# Mutating a nanobody against an ArnR1-like winged helix protein

This site asks a binder to cover a patch of methionine and tryptophan while accommodating the charges around it: glutamates next to the methionines, and a loop rich in arginine and lysine. The target is an ArnR1-like winged helix-turn-helix domain-containing protein from unclassified Nitrososphaerota, and the binder is a 125-residue nanobody. All structures and binding effects described here are computed, not measured.

Target: MKDKKLKIHQEPNTKQIIHKKRQPKRIDLSIISRLLQSLYYNSGIKKTKIAIKCNLSYDKCVLYLNWLEMMELIERQKDEDGFETIVLSQRGSELYKRKLGDN

Starting binder: QVQLQESGGGLVQAGGSLRLSCTTSGFTFSNIVLSWFRQAPGEEREFVGAIAWRTGKTYYADSVKGRFTISRDNAKNTFYLQMNSLKTEDTAVYYCAANALYISSSGYAVLDEYWGQGTQVTVSS

Numbering runs sequentially along each chain and follows no antibody scheme. Initially, binder N31, V33, A50, A52, Y59 and L101 surround target M70 and M71, binder N99 and L111 meet target W67, and binder R54 pairs with target E72. Each candidate is made from the best design so far, called the template, and is compared with it. Mutations are carried forward only when a candidate ranks higher.

## 1. Position 112

Mutating D to E at position 112 leaves predicted affinity about the same. Neither acid holds a steady target contact from this CDR3 position, so the added reach seems to go unused. The pose shifts, separating binder N31 from target M71 and ending the packing of binder K57 against target E69, at no evident net cost.

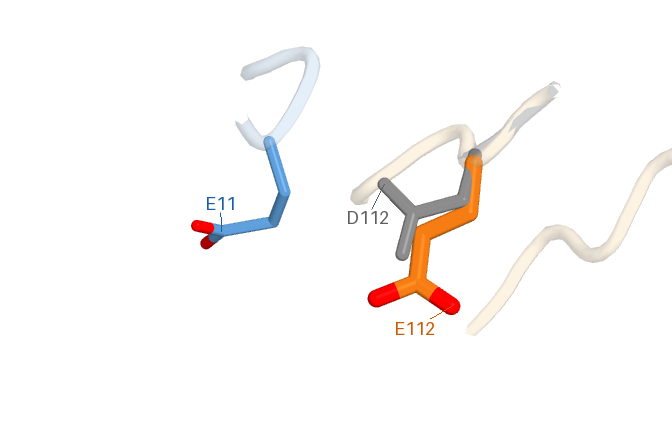
D to E at position 112 near target E11, with the old binder laid onto the new pose (old side chain gray, new orange, target blue). Throughout, dashed lines are the polar contacts of just the one model drawn; the text goes by what most predictions agree on, which may be fewer bonds.

## 2. Positions 31 and 33

With N to D at position 31 and V to Y at position 33, the candidate ranks lower. In the template, both CDR1 residues rest on target M71, and V33 also meets target M70. The candidate cannot be placed reliably. A charge beside methionine may be unfavorable, or the tyrosine too bulky, but the effects cannot be separated.

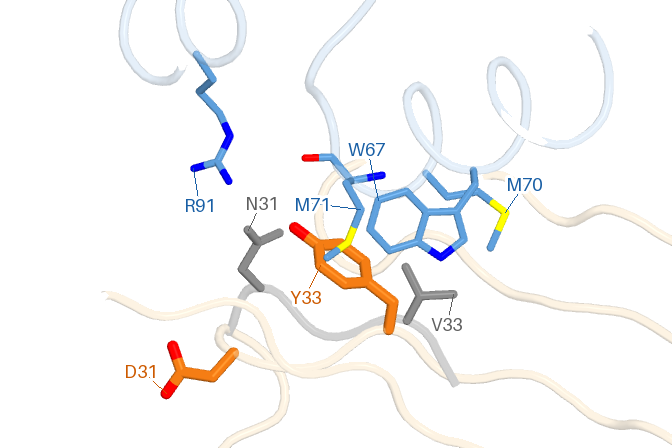
N to D at position 31 and V to Y at position 33, overlaid on the template pose with target W67, M70, M71 and R91.

## 3. Positions 55 and 106

The mutations T to R at position 55 and S to F at position 106 make the modelled interaction weaker. Binder T55, in CDR2, lies against target E72, while S106, in CDR3, has no stable partner. Arginine might seem a natural match for that glutamate, yet no dependable pose emerges, and either mutation could be responsible.

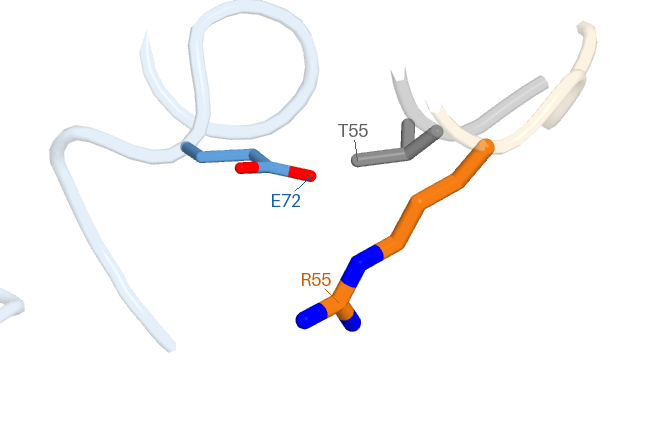
T to R at position 55 beside target E72.

## 4. Position 106

After S to N at position 106, the ranking is essentially unchanged. Neither polar side chain engages the target steadily. In the shifted pose, binder E113 packs against target R26 and hydrogen-bonds to the backbone of target I27, without an overall gain.

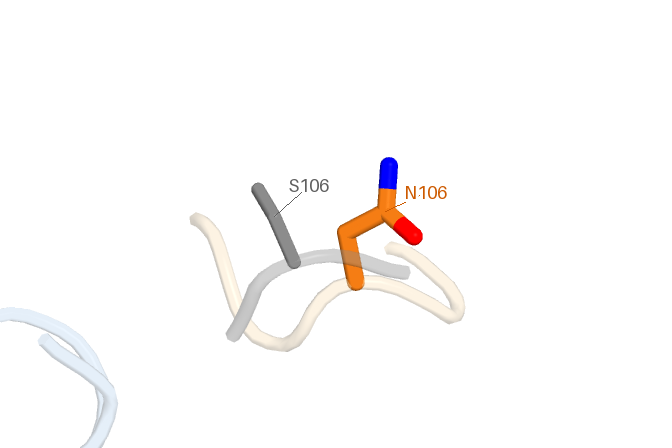
S to N at position 106, with no target residue close enough to draw.

## 5. Positions 31 and 113

Combining N to I at position 31 with E to M at position 113 decreases predicted affinity. Binder N31 contacts target M71, and E113, in CDR3, grazes target P24, R26 and I27. With both replaced, the pose is uncertain. Removing an acid beside a basic loop is a plausible cost, although position 31 may contribute too.

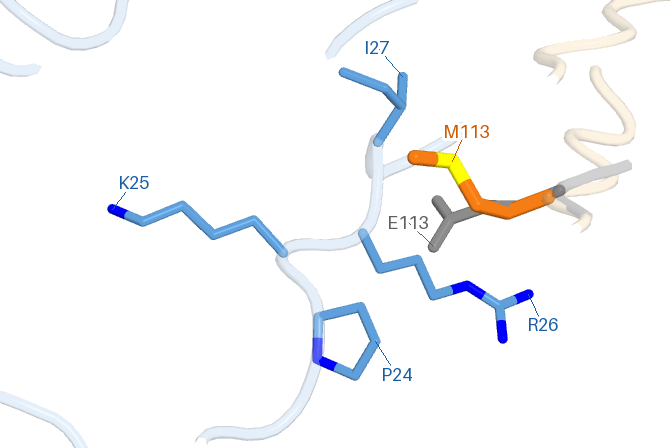
E to M at position 113, overlaid on the template pose with target P24, K25, R26 and I27.

## 6. Positions 101 and 113

With L to V at position 101 and E to V at position 113, the modelled interface deteriorates. Binder L101 reaches target M71 from CDR3, and the shorter valine may fall short of it. The acid near the target's basic loop is also lost again. Both explanations are tentative, since the candidate has no reliable pose.

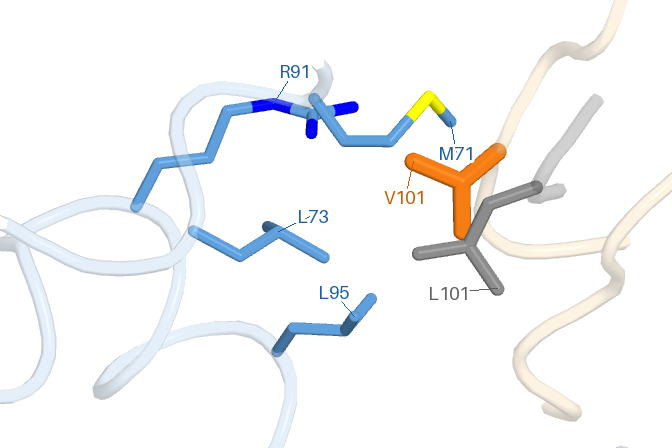
L to V at position 101 among target M71, L73, R91 and L95.

## 7. Position 103

The candidate carrying I to V at position 103 ranks about level with the template. In CDR3, isoleucine only brushes target L95, whereas valine sits against target R98 in a shifted pose. Binder Y108 also picks up target H9, and binder E113 picks up target R26. Added contacts alone evidently do not ensure a higher rank.

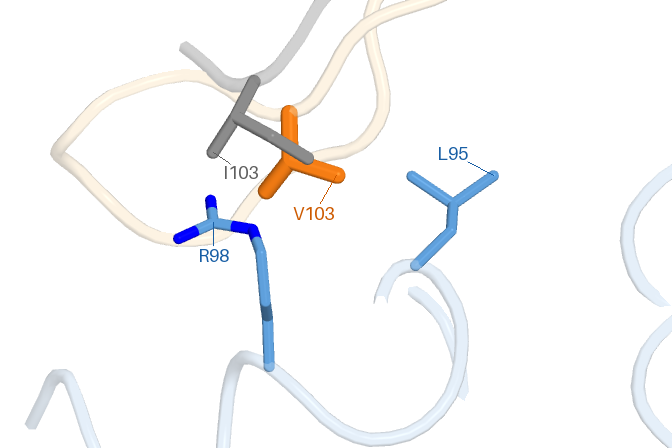
I to V at position 103 near target L95 and R98, with the old binder laid onto the new pose.

## 8. Positions 33 and 59

When V to M at position 33 accompanies Y to F at position 59, the modelled interaction gets weaker. Binder V33 covers target M70 and M71, while Y59, in CDR2, lies on target N66 and M70. The candidate's placement is unresolved. Both larger replacements for V33 appear in lower-ranking candidates, which suggests limited room, but neither is tested alone.

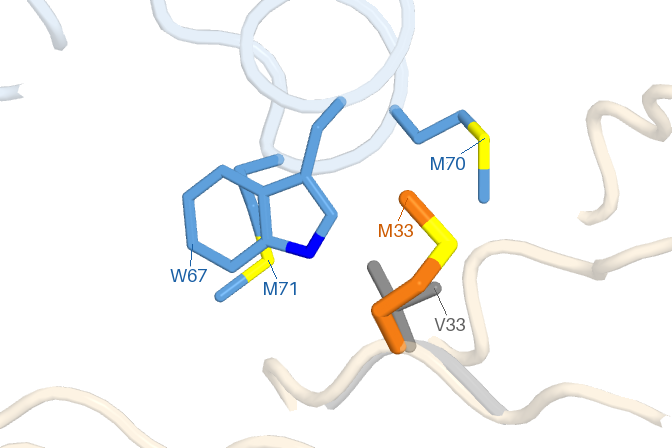
V to M at position 33, overlaid on the template pose with target W67, M70 and M71.

## 9. Positions 32 and 100

With I to V at position 32 and A to S at position 100, the candidate ranks higher and becomes the template. The old residues, in CDR1 and CDR3 respectively, only skim target M71, and neither replacement keeps a steady contact. The pose shifts, perhaps because the loops settle differently, but the contacts do not explain the gain.

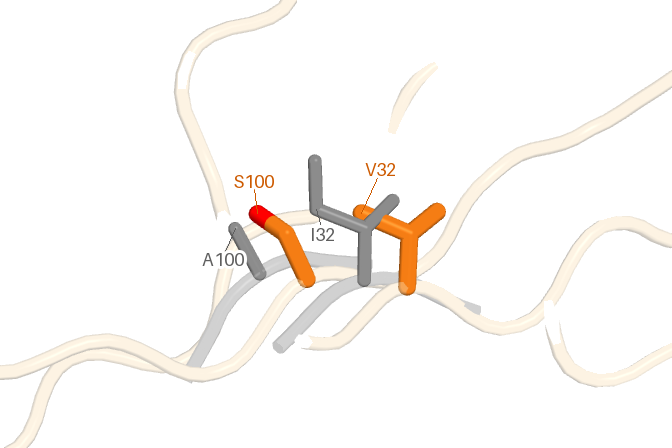
I to V at position 32 and A to S at position 100, with no target residue close enough to draw.

## 10. Positions 108 and 113

Pairing Y to T at position 108 with E to D at position 113 decreases predicted affinity sharply. In the current template, binder Y108 leans on target K99. Binder E113 lies along target K25 and R26 and hydrogen-bonds to the R26 backbone. The candidate yields no trustworthy pose. Aspartate keeps the charge but may be too short for that bond, and losing the aromatic ring could also matter.

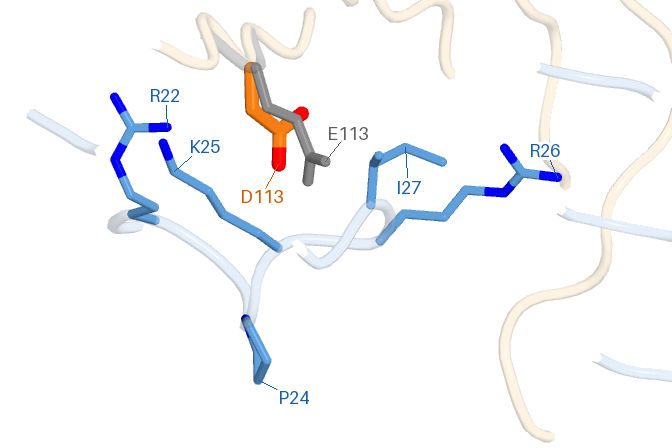
E to D at position 113, overlaid on the template pose with target R22, P24, K25, R26 and I27.

## 11. Positions 31 and 111

After N to I at position 31 and L to S at position 111, the modelled interface deteriorates severely. Binder L111, in CDR3, nestles against target I27, L29 and W67 and makes a backbone hydrogen bond with target K25. Small, polar serine probably cannot cover this hydrophobic cluster. However, binder N31, which touches target M71, changes too, and there is no credible pose to inspect.

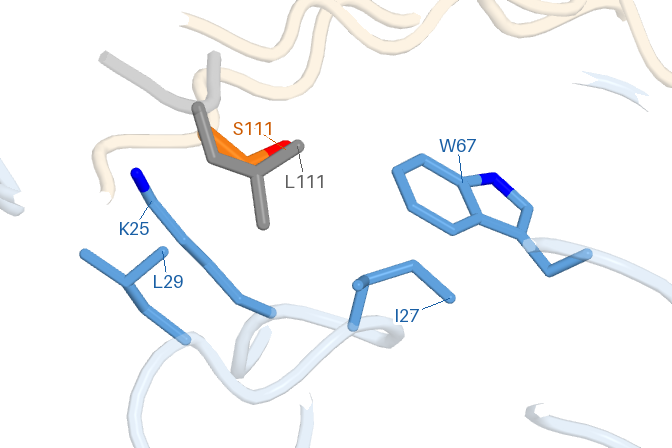
L to S at position 111, overlaid on the template pose with target K25, I27, L29 and W67.

## 12. Positions 108 and 112

The candidate with Y to E at position 108 and D to G at position 112 ranks lower. Position 108 trades packing on target K99 for a salt bridge with target K7, while position 112 moves its glancing contact from target N103 to E11.

In the shifted pose, binder N31 and Y102 gain hydrogen bonds to target R91 and E11, respectively. Binder Y59 gains target M70 but loses its hydrogen bond to target N66, and binder V33 leaves target W67. The new polar contacts may not repay those losses, or glycine may loosen CDR3.

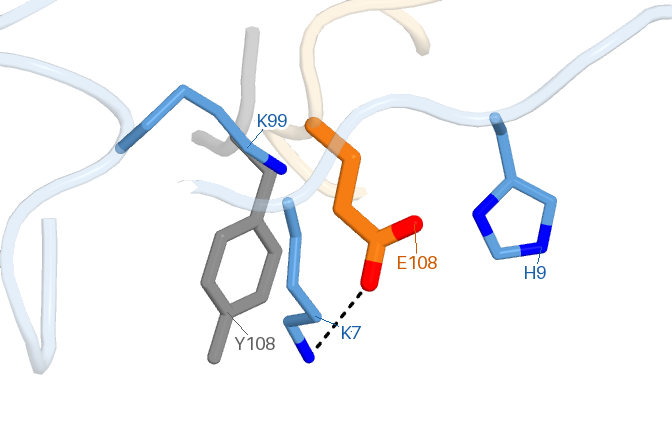
Y to E at position 108 with target K7, H9 and K99.

## 13. Position 99

Mutating N to S at position 99 increases predicted affinity, and the mutation is kept. Asparagine at this CDR3 position packs against target I27 and W67, whereas serine retains the W67 packing and adds a hydrogen bond to it. A compact hydroxyl appears to suit the tryptophan better than an amide does.

The pose also shifts. Binder Y59 moves its hydrogen bond from target N66 to E69 and settles against target E69 and M70, while binder N31 loses target M71. Part of the benefit may therefore be indirect.

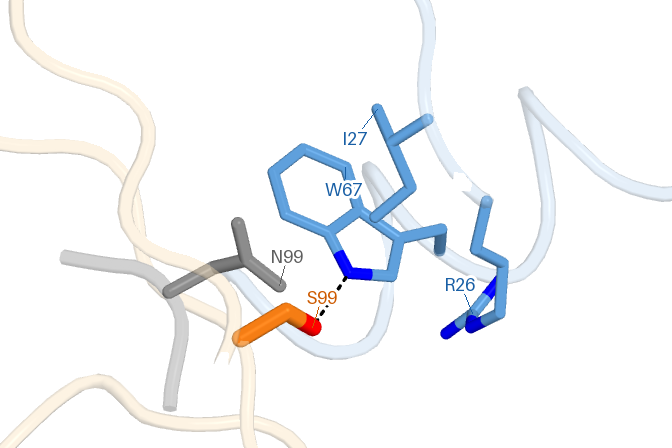
N to S at position 99 with target R26, I27 and W67.

## 14. Positions 108 and 112

With Y to R at position 108 and D to E at position 112, the modelled interaction gets stronger, and both mutations enter the template. By now neither position has a steady target contact, before or after mutation. Binder A109 gains packing against target L100, possibly through a local adjustment of CDR3. E112 alone is neutral in candidate 1, but on a different template, so R108 cannot take sole credit.

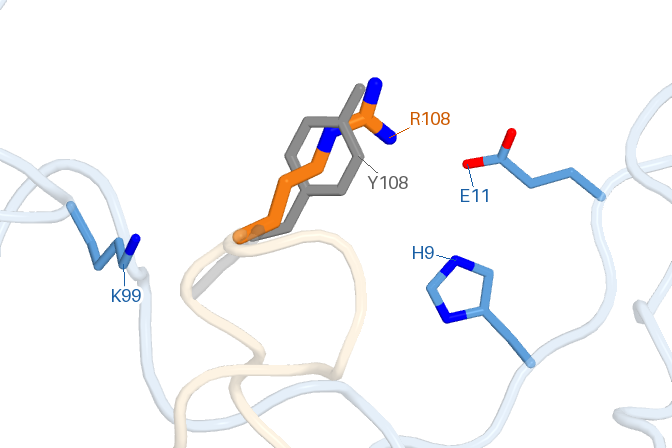
Y to R at position 108 with target H9, E11 and K99.

## 15. Positions 59 and 100

The combination of Y to S at position 59 and S to W at position 100 ranks far lower. Binder Y59 spans target N66, E69 and M70 and hydrogen-bonds to target E69 and R76, while binder S100 lightly touches target W67 and M71. No convincing pose remains. Serine probably cannot replace the tyrosine's surface and reach, and tryptophan may crowd the central patch.

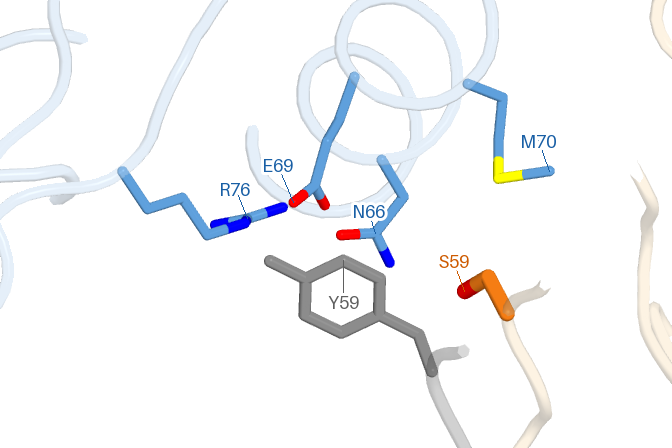
Y to S at position 59 with target N66, E69, M70 and R76.

## 16. Position 53

With W to R at position 53, the modelled interface improves, and this candidate becomes the template. The mutation exchanges a large aromatic group in CDR2 for a flexible, charged one, and the pose shifts. Neither residue contacts the target steadily, so direct contacts leave the gain unexplained.

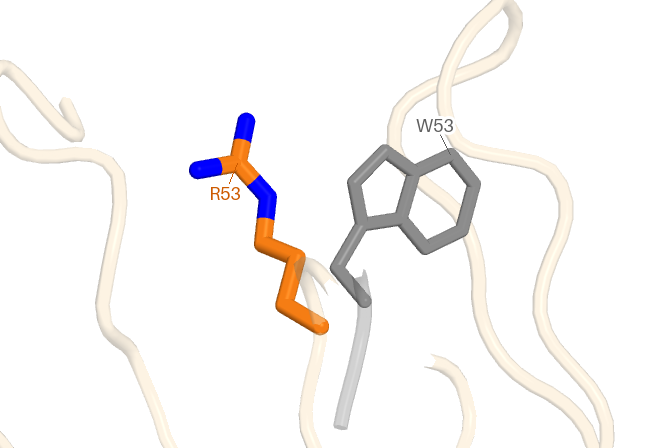
W to R at position 53, with no target residue close enough to draw.

## 17. Position 32

Mutating V to Y at position 32 has little effect on predicted affinity, so the template keeps valine. Both side chains merely graze target M71, which suggests that the extra bulk lies mostly outside the interface. The pose shifts, and binder N31 stops packing against target M71 and R91.

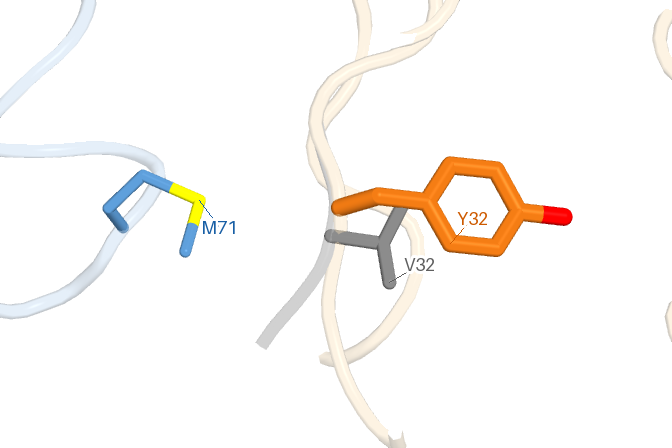
V to Y at position 32 near target M71.

## What the predictions favor

The best design is candidate 16, which ranks far higher than the starting binder and has a confidently predicted interface. Its new residues are V32, R53, S99, S100, R108 and E112.

Final binder: QVQLQESGGGLVQAGGSLRLSCTTSGFTFSNVVLSWFRQAPGEEREFVGAIARRTGKTYYADSVKGRFTISRDNAKNTFYLQMNSLKTEDTAVYYCAASSLYISSSGRAVLEEYWGQGTQVTVSS

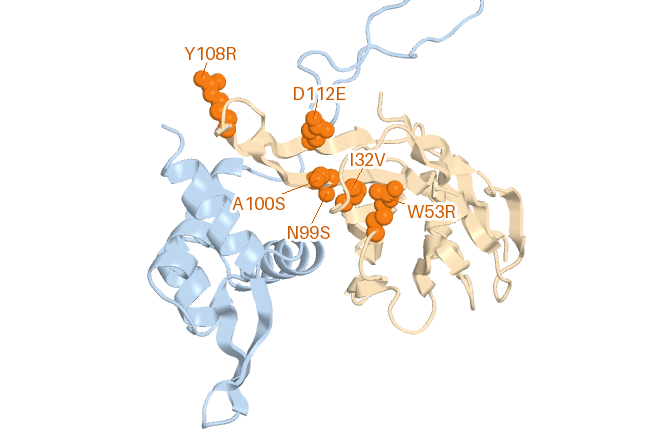
The final complex, with the target pale blue, the binder pale orange and the side chains that differ from the start as orange spheres.

The predictions favor close-fitting nonpolar side chains over the target's helices. Binder V33, A50 and A52 cover target M70, with V33 also reaching target W67 and M71. Binder L101 and I103 meet target L95, and binder L111 covers target I27, L29 and W67. At position 99, a small hydroxyl residue is favored: serine hydrogen-bonds to target W67 and R26, and its benefit is isolated by a single mutation.

Around this center, the modelled interface relies on polar side chains with suitable reach. Binder Y59 combines ring packing with hydrogen bonds to target E69 and R76. Binder N31 hydrogen-bonds to target E72 and R91, and binder R54 forms a salt bridge with target E72. At the basic loop, binder E113 pairs with target R26 and bonds to the backbone of target R26 and I27, supported by packing from framework residues F37 and W115.

The predictions disfavor enlarging binder V33, shortening L101 or L111, placing tryptophan at position 100, and replacing N31, Y59 or E113, although each caution rests on paired mutations. They favor preserving these contacts while varying nearby loop positions, since most of the retained mutations make no steady contact with the target.